Scientist: The target is the MaoC family dehydratase from Natronorubrum halophilum: MSTHSQRRGDRYFEDVELGEERTVTDARTITEADIVNYAGVSGDFGDIHVSEEAAKNTAFGRRIAPGNMVHAIAETIGINWAVEAFSYGHDTIRFVNPVFIGDTITVHTEVTDVAEYNEEFGRIVNTYTVTNQRDETVLVDDHILLVKRRTANE

The starting design is this minibinder: SELEEKVYYLTGQINQGQITAEAAMREFIEHLIEARDLGDTEMFEFILQAAKNRFKPEAFEEIVRAVAAS

Modelled complex:
């Protein structure tokens, strides 16, 4: 899905290289407020996410952040900055480990595919690997972007 | 692999609140036994770490004991 946010940066498809990497270390601490706000937007009021008493009485022992919430936050952190780019979709999203309130995430982005698409856009895949402060991978995401070509501007 | 995909699916169910903690424990036990029976040491360690990261220590110990007893 394309972002409707303002374009950020000055790069075109031709400026993106296969294997290019970026890491935003200790980028975001996941908070109770995040989970509550996500519940309000998504309708996901599952007690394992929003009820401390319910969660602590389970074998998990504490509240767990919704996987889709963590994914949305991580994508915003990891996305490449370009003149114009659209989120086309995702090939794979994997929830590898839980994220708890108070966990701080690091997002590593690698460009794992670069391909022609059409006259206006090229196609890239960003693979996001999200880790917590204990160096455990919590999420992996293959994000497909359409990135504006320089020739389309000229 | 098929077993790796089952573990990812289970983790997704947990993260989405779509499975009880008790049912998740049973599934982890089954997956660990399957990895052991296949002789896939790397997959066994992967699943074991996933369980360790998910469950409080007492519940994790129960999983280990159940697998050892099987």
């Amino acid at each position: 899905m394309s972002t409707h946010s303002q374009r950020r940066g000055d790069r075109y498809f031709e400026d993106v290289e296969l294997g290019e990497e970026r890491t935003v270390t200790d980028a975001r601490t996941i908070t109770e407020a995040d989970i509550v706000n996500y519940a309000g937007v998504s309708g996901d009021f599952g007690d394992i996410h929003v009820s401390e008493e319910a969660a602590k009485n389970t074998a998990f022992g504490r509240r767990i952040a919704p996987g889709n919430m963590v994914h949305a936050i991580a994508e915003t952190i990891g996305i490449n900055w370009a003149v114009e780019a659209f989120s086309y979709g995702h090939d794979t999203i994997r929830f590898v480990n839980p994220v708890f309130i108070g966990d701080t995430i690091t997002v590593h982005t690698e460009v794992t595919d670069v391909a022609e698409y059409n006259e206006e856009f090229g196609r890239i895949v960003n693979t996001y690997t999200v880790t917590n402060q204990r160096d455990e991978t919590v999420l992996v995401d293959d994000h497909i972007l359409l990135v504006k070509r320089r020739t389309a501007n000229e | 692999s098929e077993l790796e995909e089952k573990v990812y699916y289970l983790t997704g169910q947990i993260n989405q609140g779509q499975i009880t903690a008790e049912a998740a424990m049973r599934e982890f036990i089954e997956h660990l036994i399957e990895a052991r029976d296949l002789g896939d040491t790397e997959m066994f360690e992967f699943i074991l770490q996933a369980a360790k990261n998910r469950f409080k220590p007492e519940a994790f110990e129960e999983i280990v004991r159940a697998v050892a007893a099987s």

Colleague: All the structures and binding effects we discuss are computed, not measured.

Scientist: With the starting design as the reference, what does E5W do in the binder's first helix?

Colleague: It is predicted to be tolerated. E5 forms a salt bridge with target R94, whereas tryptophan finds no lasting partner. Binder N15 and Q16 gain backbone hydrogen bonds from the target, which may offset the loss. With no net gain, E5 stays.

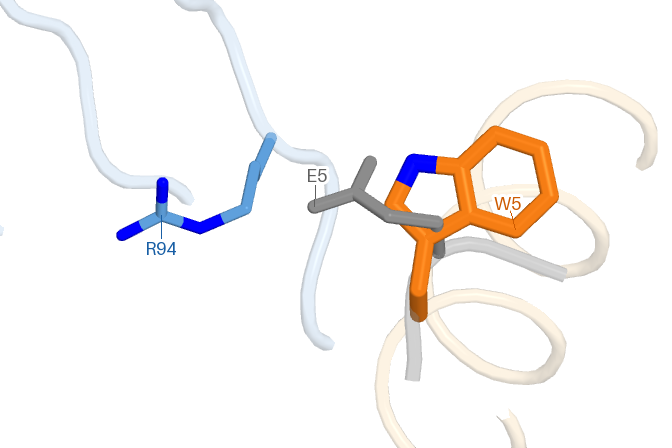
Binder edit E5W beside target R94, with the old side chain in gray, the new one in orange and target residues in blue. Here and below, any dashes link polar atoms that lie close in one sampled model; some don't hold up in repeat predictions, and the text doesn't count them.

Scientist: What about Y8L, one turn along?

Colleague: That edit is predicted to be damaging. Y8 lies against R94 and V96 of the target, and with leucine the binder cannot be placed reliably. A broad aromatic ring probably covers this patch better than a shorter, branched side chain.

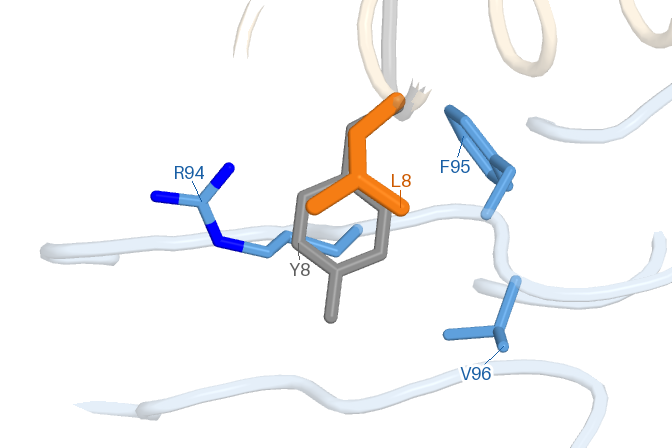
Binder edit Y8L with target R94, F95 and V96.

Scientist: And R54M, in the third helix?

Colleague: The prediction is advantageous. Arginine touches target P98, while methionine reaches both P98 and F60. Binder T11 also trades its packing against target F95 for a hydrogen bond to that residue's backbone, and N15 and Q16 settle against F95. An uncharged, greasy side chain seems to suit the nonpolar rings of P98 and F60. This variant becomes the reference.

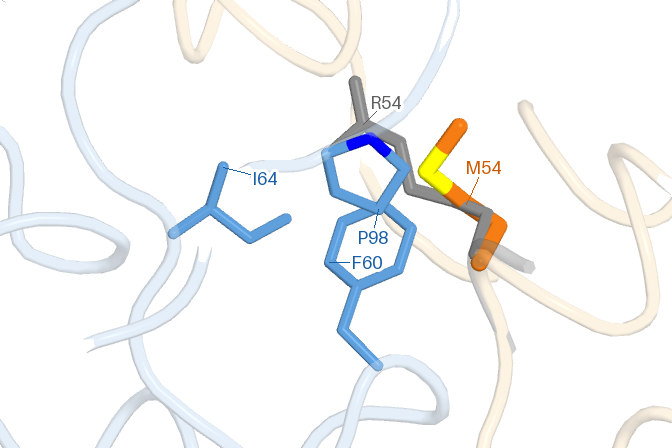
Binder edit R54M with target F60, I64 and P98.

Scientist: How does A23D in the second helix compare with that?

Colleague: It is predicted to be damaging. Neither residue has a stable contact with the target, yet binder T11 loses touch with target V96, and Q16 with F95. Aspartate is a poorer helix former than alanine, so the effect could be indirect, but the contacts don't establish a cause.

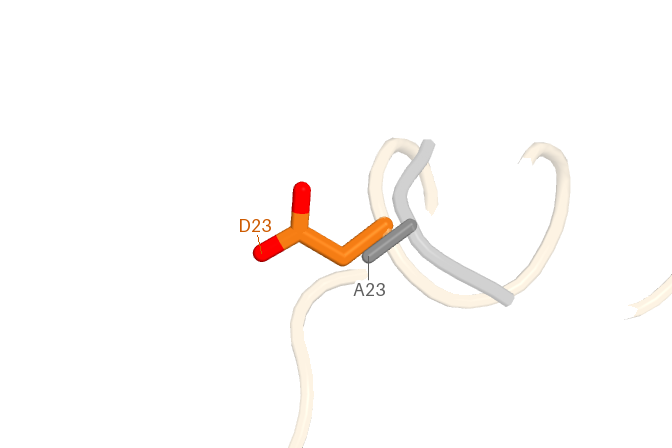
Binder edit A23D, with no target residue near enough to draw.

Scientist: What happens with A21L in the same helix?

Colleague: Leucine is predicted to be severely damaging. A21 nestles against A59 and F60 in a target loop, and the variant has no dependable binding position. I infer that the helix lies too close to that loop for much more than a methyl group.

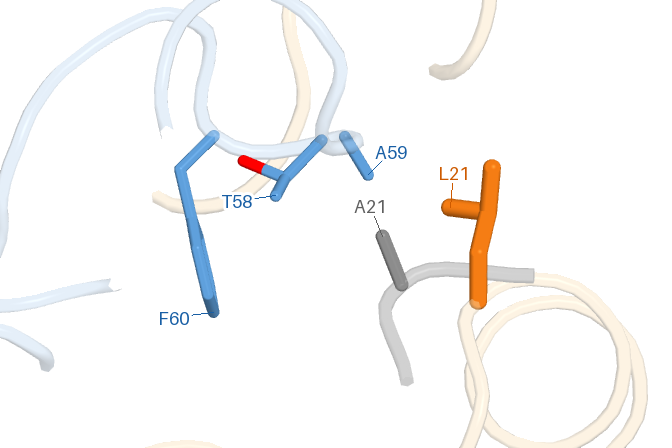
Binder edit A21L with target T58, A59 and F60.

Scientist: And A24M, a turn further on?

Colleague: This too is predicted to be very damaging. A24 meets target F60, and with methionine no convincing complex emerges. The small alanine probably leaves room for the phenyl ring, room that a longer side chain would take away.

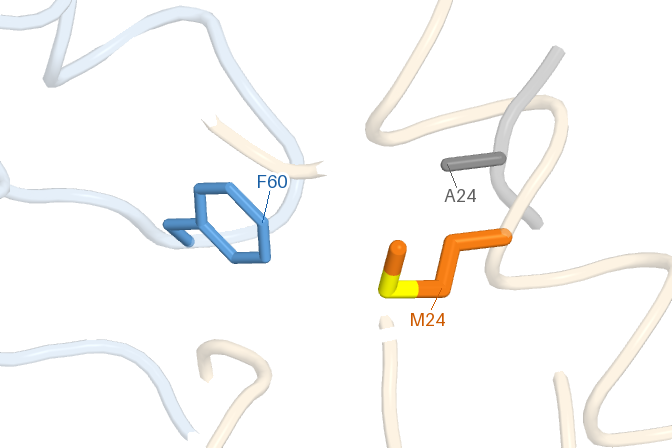
Binder edit A24M beside target F60.

Scientist: What does N15E do, back in the first helix?

Colleague: It comes out as damaging in the prediction. N15 makes a backbone-to-backbone hydrogen bond with target G67 and rests against F95. Glutamate still touches both, but its backbone bonds to target H49 instead. Despite some new contacts elsewhere, binder T11 loses its hydrogen bond to the target's F95 backbone, and Q16 loses one to N68. The longer, charged side chain appears to upset this polar network.

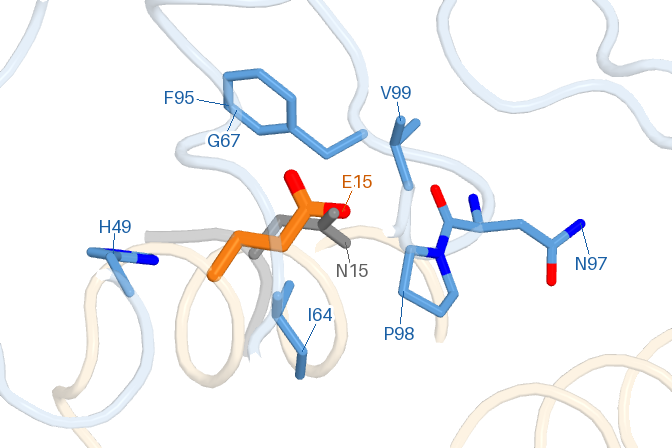
Binder edit N15E with target H49, I64, G67, F95, N97, P98 and V99.

Scientist: And G17A, in the loop after that helix?

Colleague: The edit is predicted to be highly damaging. G17 only grazes target I48 and H49, yet alanine leaves the binder's placement uncertain. There may be no space for a methyl group, or the turn may need backbone angles that glycine adopts most easily.

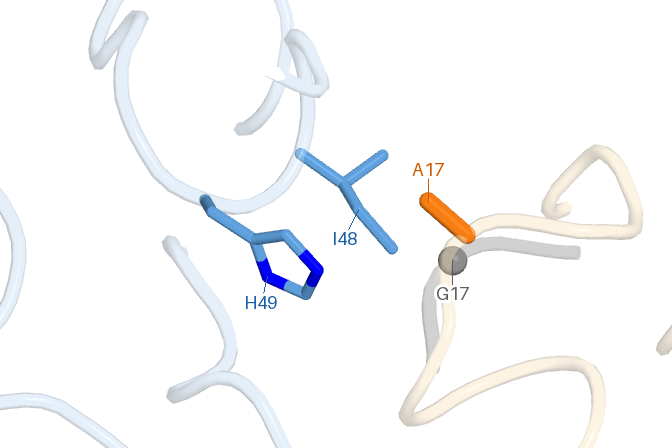
Binder edit G17A with target I48 and H49.

Scientist: How does G12I fare, within the first helix?

Colleague: Isoleucine is predicted to be strongly damaging. G12 just brushes target F95, and the variant yields no trustworthy pose. Having no side chain here probably lets the helix approach the ring closely, so a faint contact need not mean spare room.

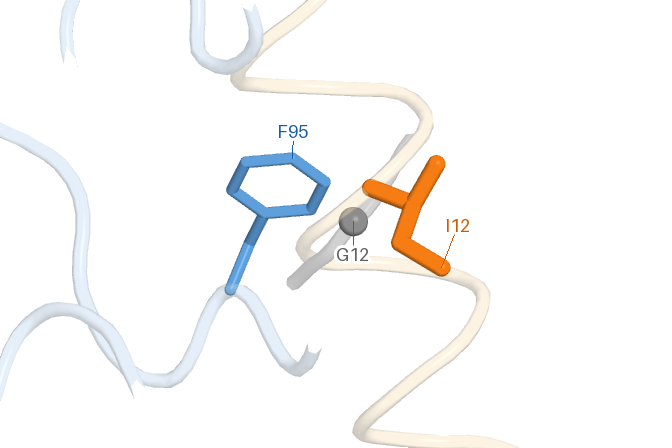
Binder edit G12I beside target F95.

Scientist: What about Q16G?

Colleague: It is predicted to be heavily damaging. Q16 hydrogen-bonds to both the side chain and the backbone of target N68 and leans on F95. With glycine, the complex is no longer modelled with confidence. Removing the amide likely removes an anchor, and glycine may also loosen the end of the helix.

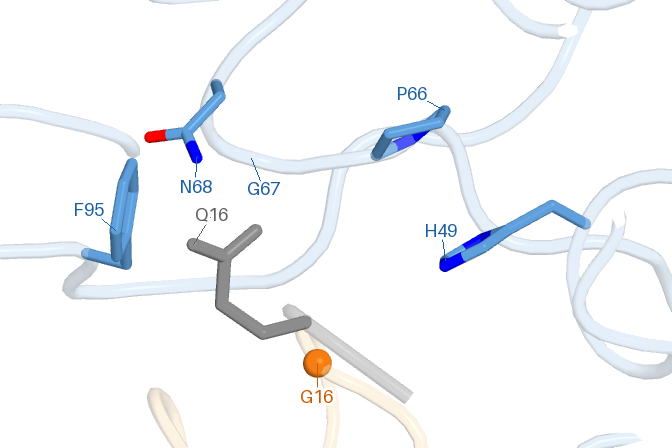
Binder edit Q16G with target H49, P66, G67, N68 and F95.

Scientist: What does methionine do at position 21, as A21M?

Colleague: A21M is predicted to be severely damaging. As with leucine, the alanine's fit against target A59 and F60 gives way to an uncertain pose. Methionine is unbranched and flexible, so the shared problem looks like size rather than shape.

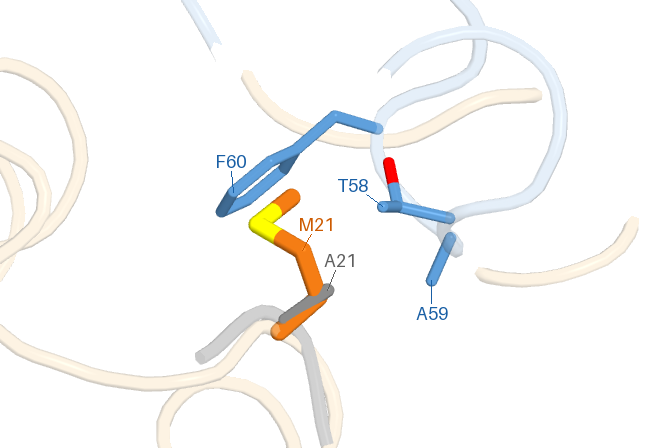
Binder edit A21M, laid onto the earlier design's pose, with target T58, A59 and F60.

Scientist: And K56L, in the loop after the binder's third helix?

Colleague: The predicted effect is damaging. Binder K56 hydrogen-bonds to the backbone of target T58, pairs its own backbone with target A59, and touches A59 and G61. Leucine keeps the backbone pairing and the G61 contact but loses the rest. Binder N53 also exchanges its hydrogen bond with target N97 for one with R62. A polar side chain may be better suited to this stretch of target backbone.

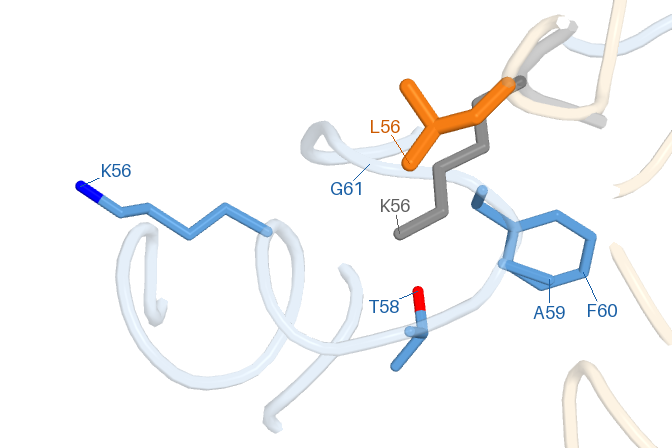
Binder edit K56L with the target's K56, T58, A59, F60 and G61.

Scientist: What comes of M54F?

Colleague: Phenylalanine is predicted to be strongly advantageous. Where methionine touches target F60 and P98, the ring lies along V96, N97 and P98. Aromatic rings stack well against proline, and a flat, rigid side chain plausibly covers this loop better than either methionine or arginine. The reference now carries F54.

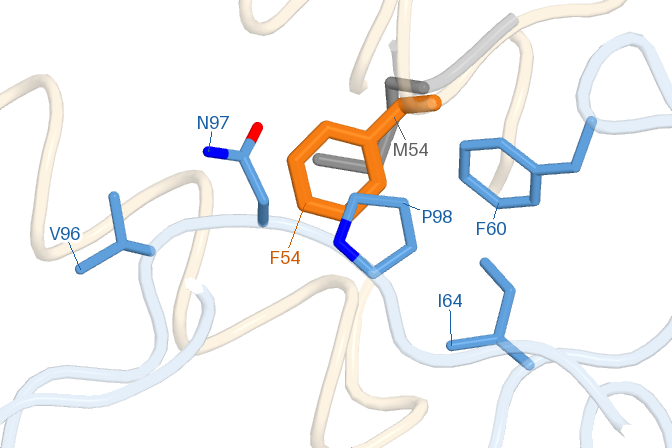
Binder edit M54F with target F60, I64, V96, N97 and P98.

Scientist: What does A23D do on this background?

Colleague: Here it is predicted to be tolerated. Position 23 still makes no lasting contact with the target, and this time the other contacts hold. Perhaps F54 steadies the interface enough to absorb the change, though the contacts alone can't show that. The reference keeps A23.

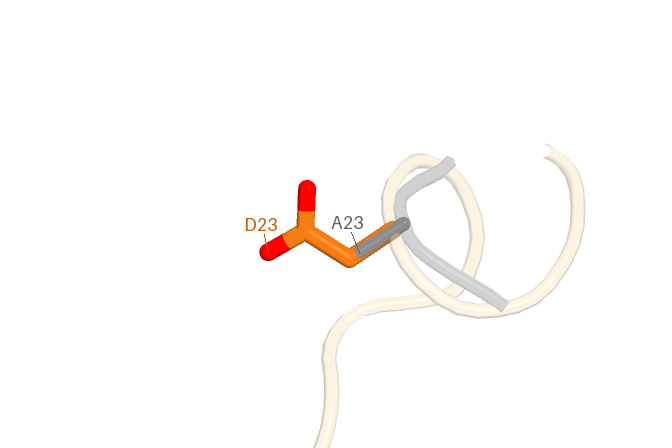
Binder edit A23D on the F54 background, with no target residue close enough to show.

Scientist: And N53Y, next to F54?

Colleague: Tyrosine is predicted to be damaging. N53 hydrogen-bonds to target N97 and touches N97 and P98. Tyrosine keeps that packing and reaches target E136 with a hydrogen bond, but the bond to N97 goes, as does binder F54's contact with target V96. The new interaction apparently doesn't repay what the bulkier ring disturbs.

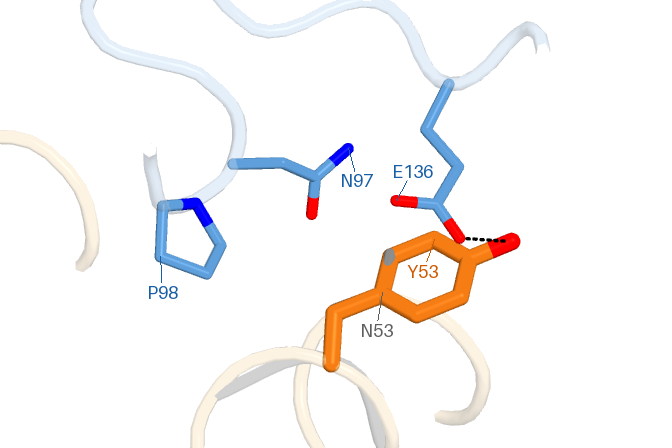
Binder edit N53Y with target N97, P98 and E136.

Scientist: How about I14F, in the first helix?

Colleague: The prediction is that it is very damaging. I14 sits against target F60, and with phenylalanine the binder finds no well-defined position. Two aromatic rings can pair favorably, but this space seems sized for the more compact isoleucine.

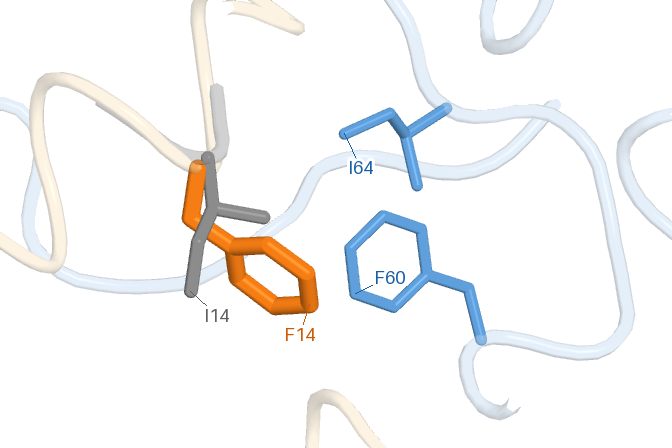
Binder edit I14F with target F60 and I64.

Scientist: What about A50L, in the third helix?

Colleague: It is predicted to be advantageous. Alanine hardly reaches target N97, whereas leucine makes full contact with V96 and N97. Binder N15 also gains a hydrogen bond to the target's V96 backbone, and binder F54 now touches target I64. This alanine seems to border a real gap that a larger nonpolar side chain can fill. L50 joins F54 in the reference.

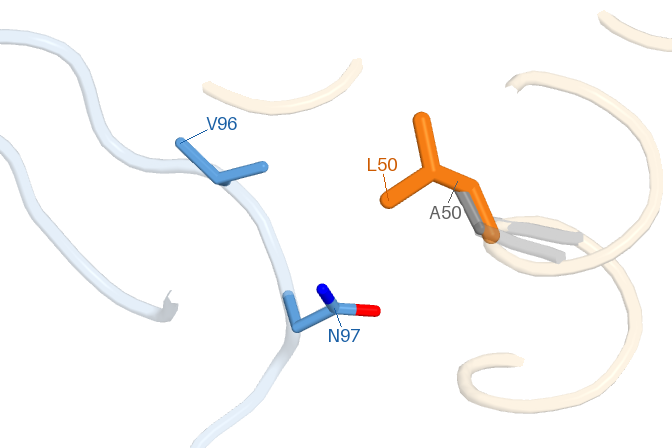
Binder edit A50L with target V96 and N97.

Scientist: And K56Q on the binder?

Colleague: Glutamine is predicted to be tolerated. In this reference, lysine pairs its backbone with target A59 and touches A59 and G61. Glutamine keeps the pairing and the G61 contact and adds hydrogen bonds to the backbone of target T58 and F60, with no net benefit. Taken with leucine, that suggests polarity matters here more than positive charge. Lysine stays.

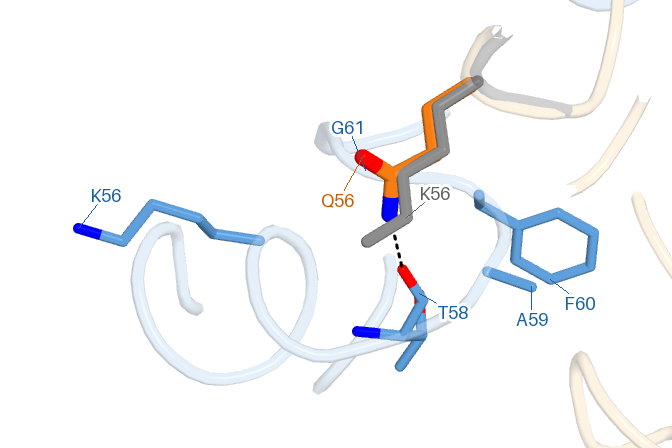
Binder edit K56Q with the target's K56, T58, A59, F60 and G61.

Scientist: What does I14W do?

Colleague: It is predicted to be severely damaging. Tryptophan keeps isoleucine's contact with target F60 and extends to I64 and P98. However, binder F54 loses I64, N15 loses its hydrogen bond to target V96, and Q16 comes away from target F95. As with phenylalanine, crowding is the likely cause: the ring touches more of the target at its neighbors' expense.

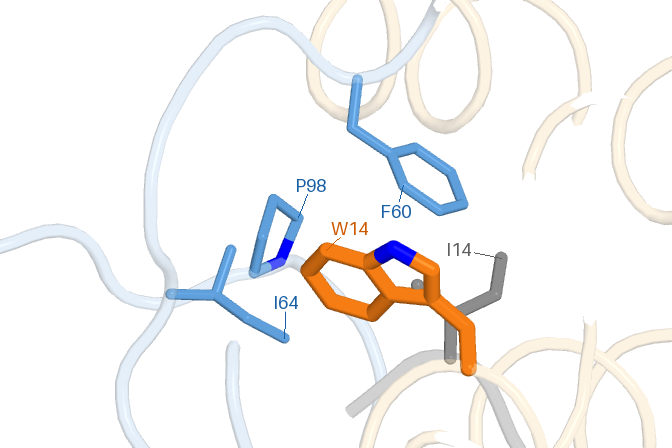
Binder edit I14W with target F60, I64 and P98.

Scientist: Which design comes out best overall?

Colleague: The one with A50L and R54F, the latter reached by way of methionine. It has a confidently modelled interface and is predicted to bind far better than the starting design.

Its sequence is: SELEEKVYYLTGQINQGQITAEAAMREFIEHLIEARDLGDTEMFEFILQLAKNFFKPEAFEEIVRAVAAS

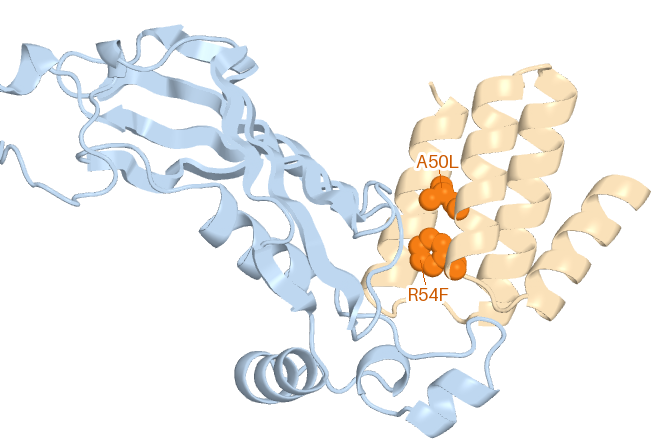
The whole final complex, with the target in pale blue, the binder in pale orange and the side chains that differ from the start as orange spheres.

Scientist: So what does this target want from a binder?

Colleague: The predictions favor nonpolar coverage of the target's V96 to P98 loop and nearby F60 and I64, supplied by leucine at binder position 50 and an aromatic ring at 54. Tyrosine at 8 is preferred over leucine against target R94 and V96.

Where the chains come closest, they favor keeping the binder's small residues: alanine at 21 and 24 against the loop bearing target F60, glycine at 12 beside target F95, and glycine at 17 near target I48 and H49. Position 14 suits isoleucine rather than an aromatic ring.

They also favor keeping the binder's amides, with N15 and Q16 engaging target G67, N68, F95 and V96, and N53 bonding to target N97. Binder position 56 does best with a long polar residue, lysine or glutamine, while the salt bridge from E5 appears dispensable.

The edits to avoid, on these predictions, are added bulk at the tight positions, glutamate at 15, loss of the side chain at 16, leucine at 56, and large rings at 14 or 53 that gain contacts while costing their neighbors theirs.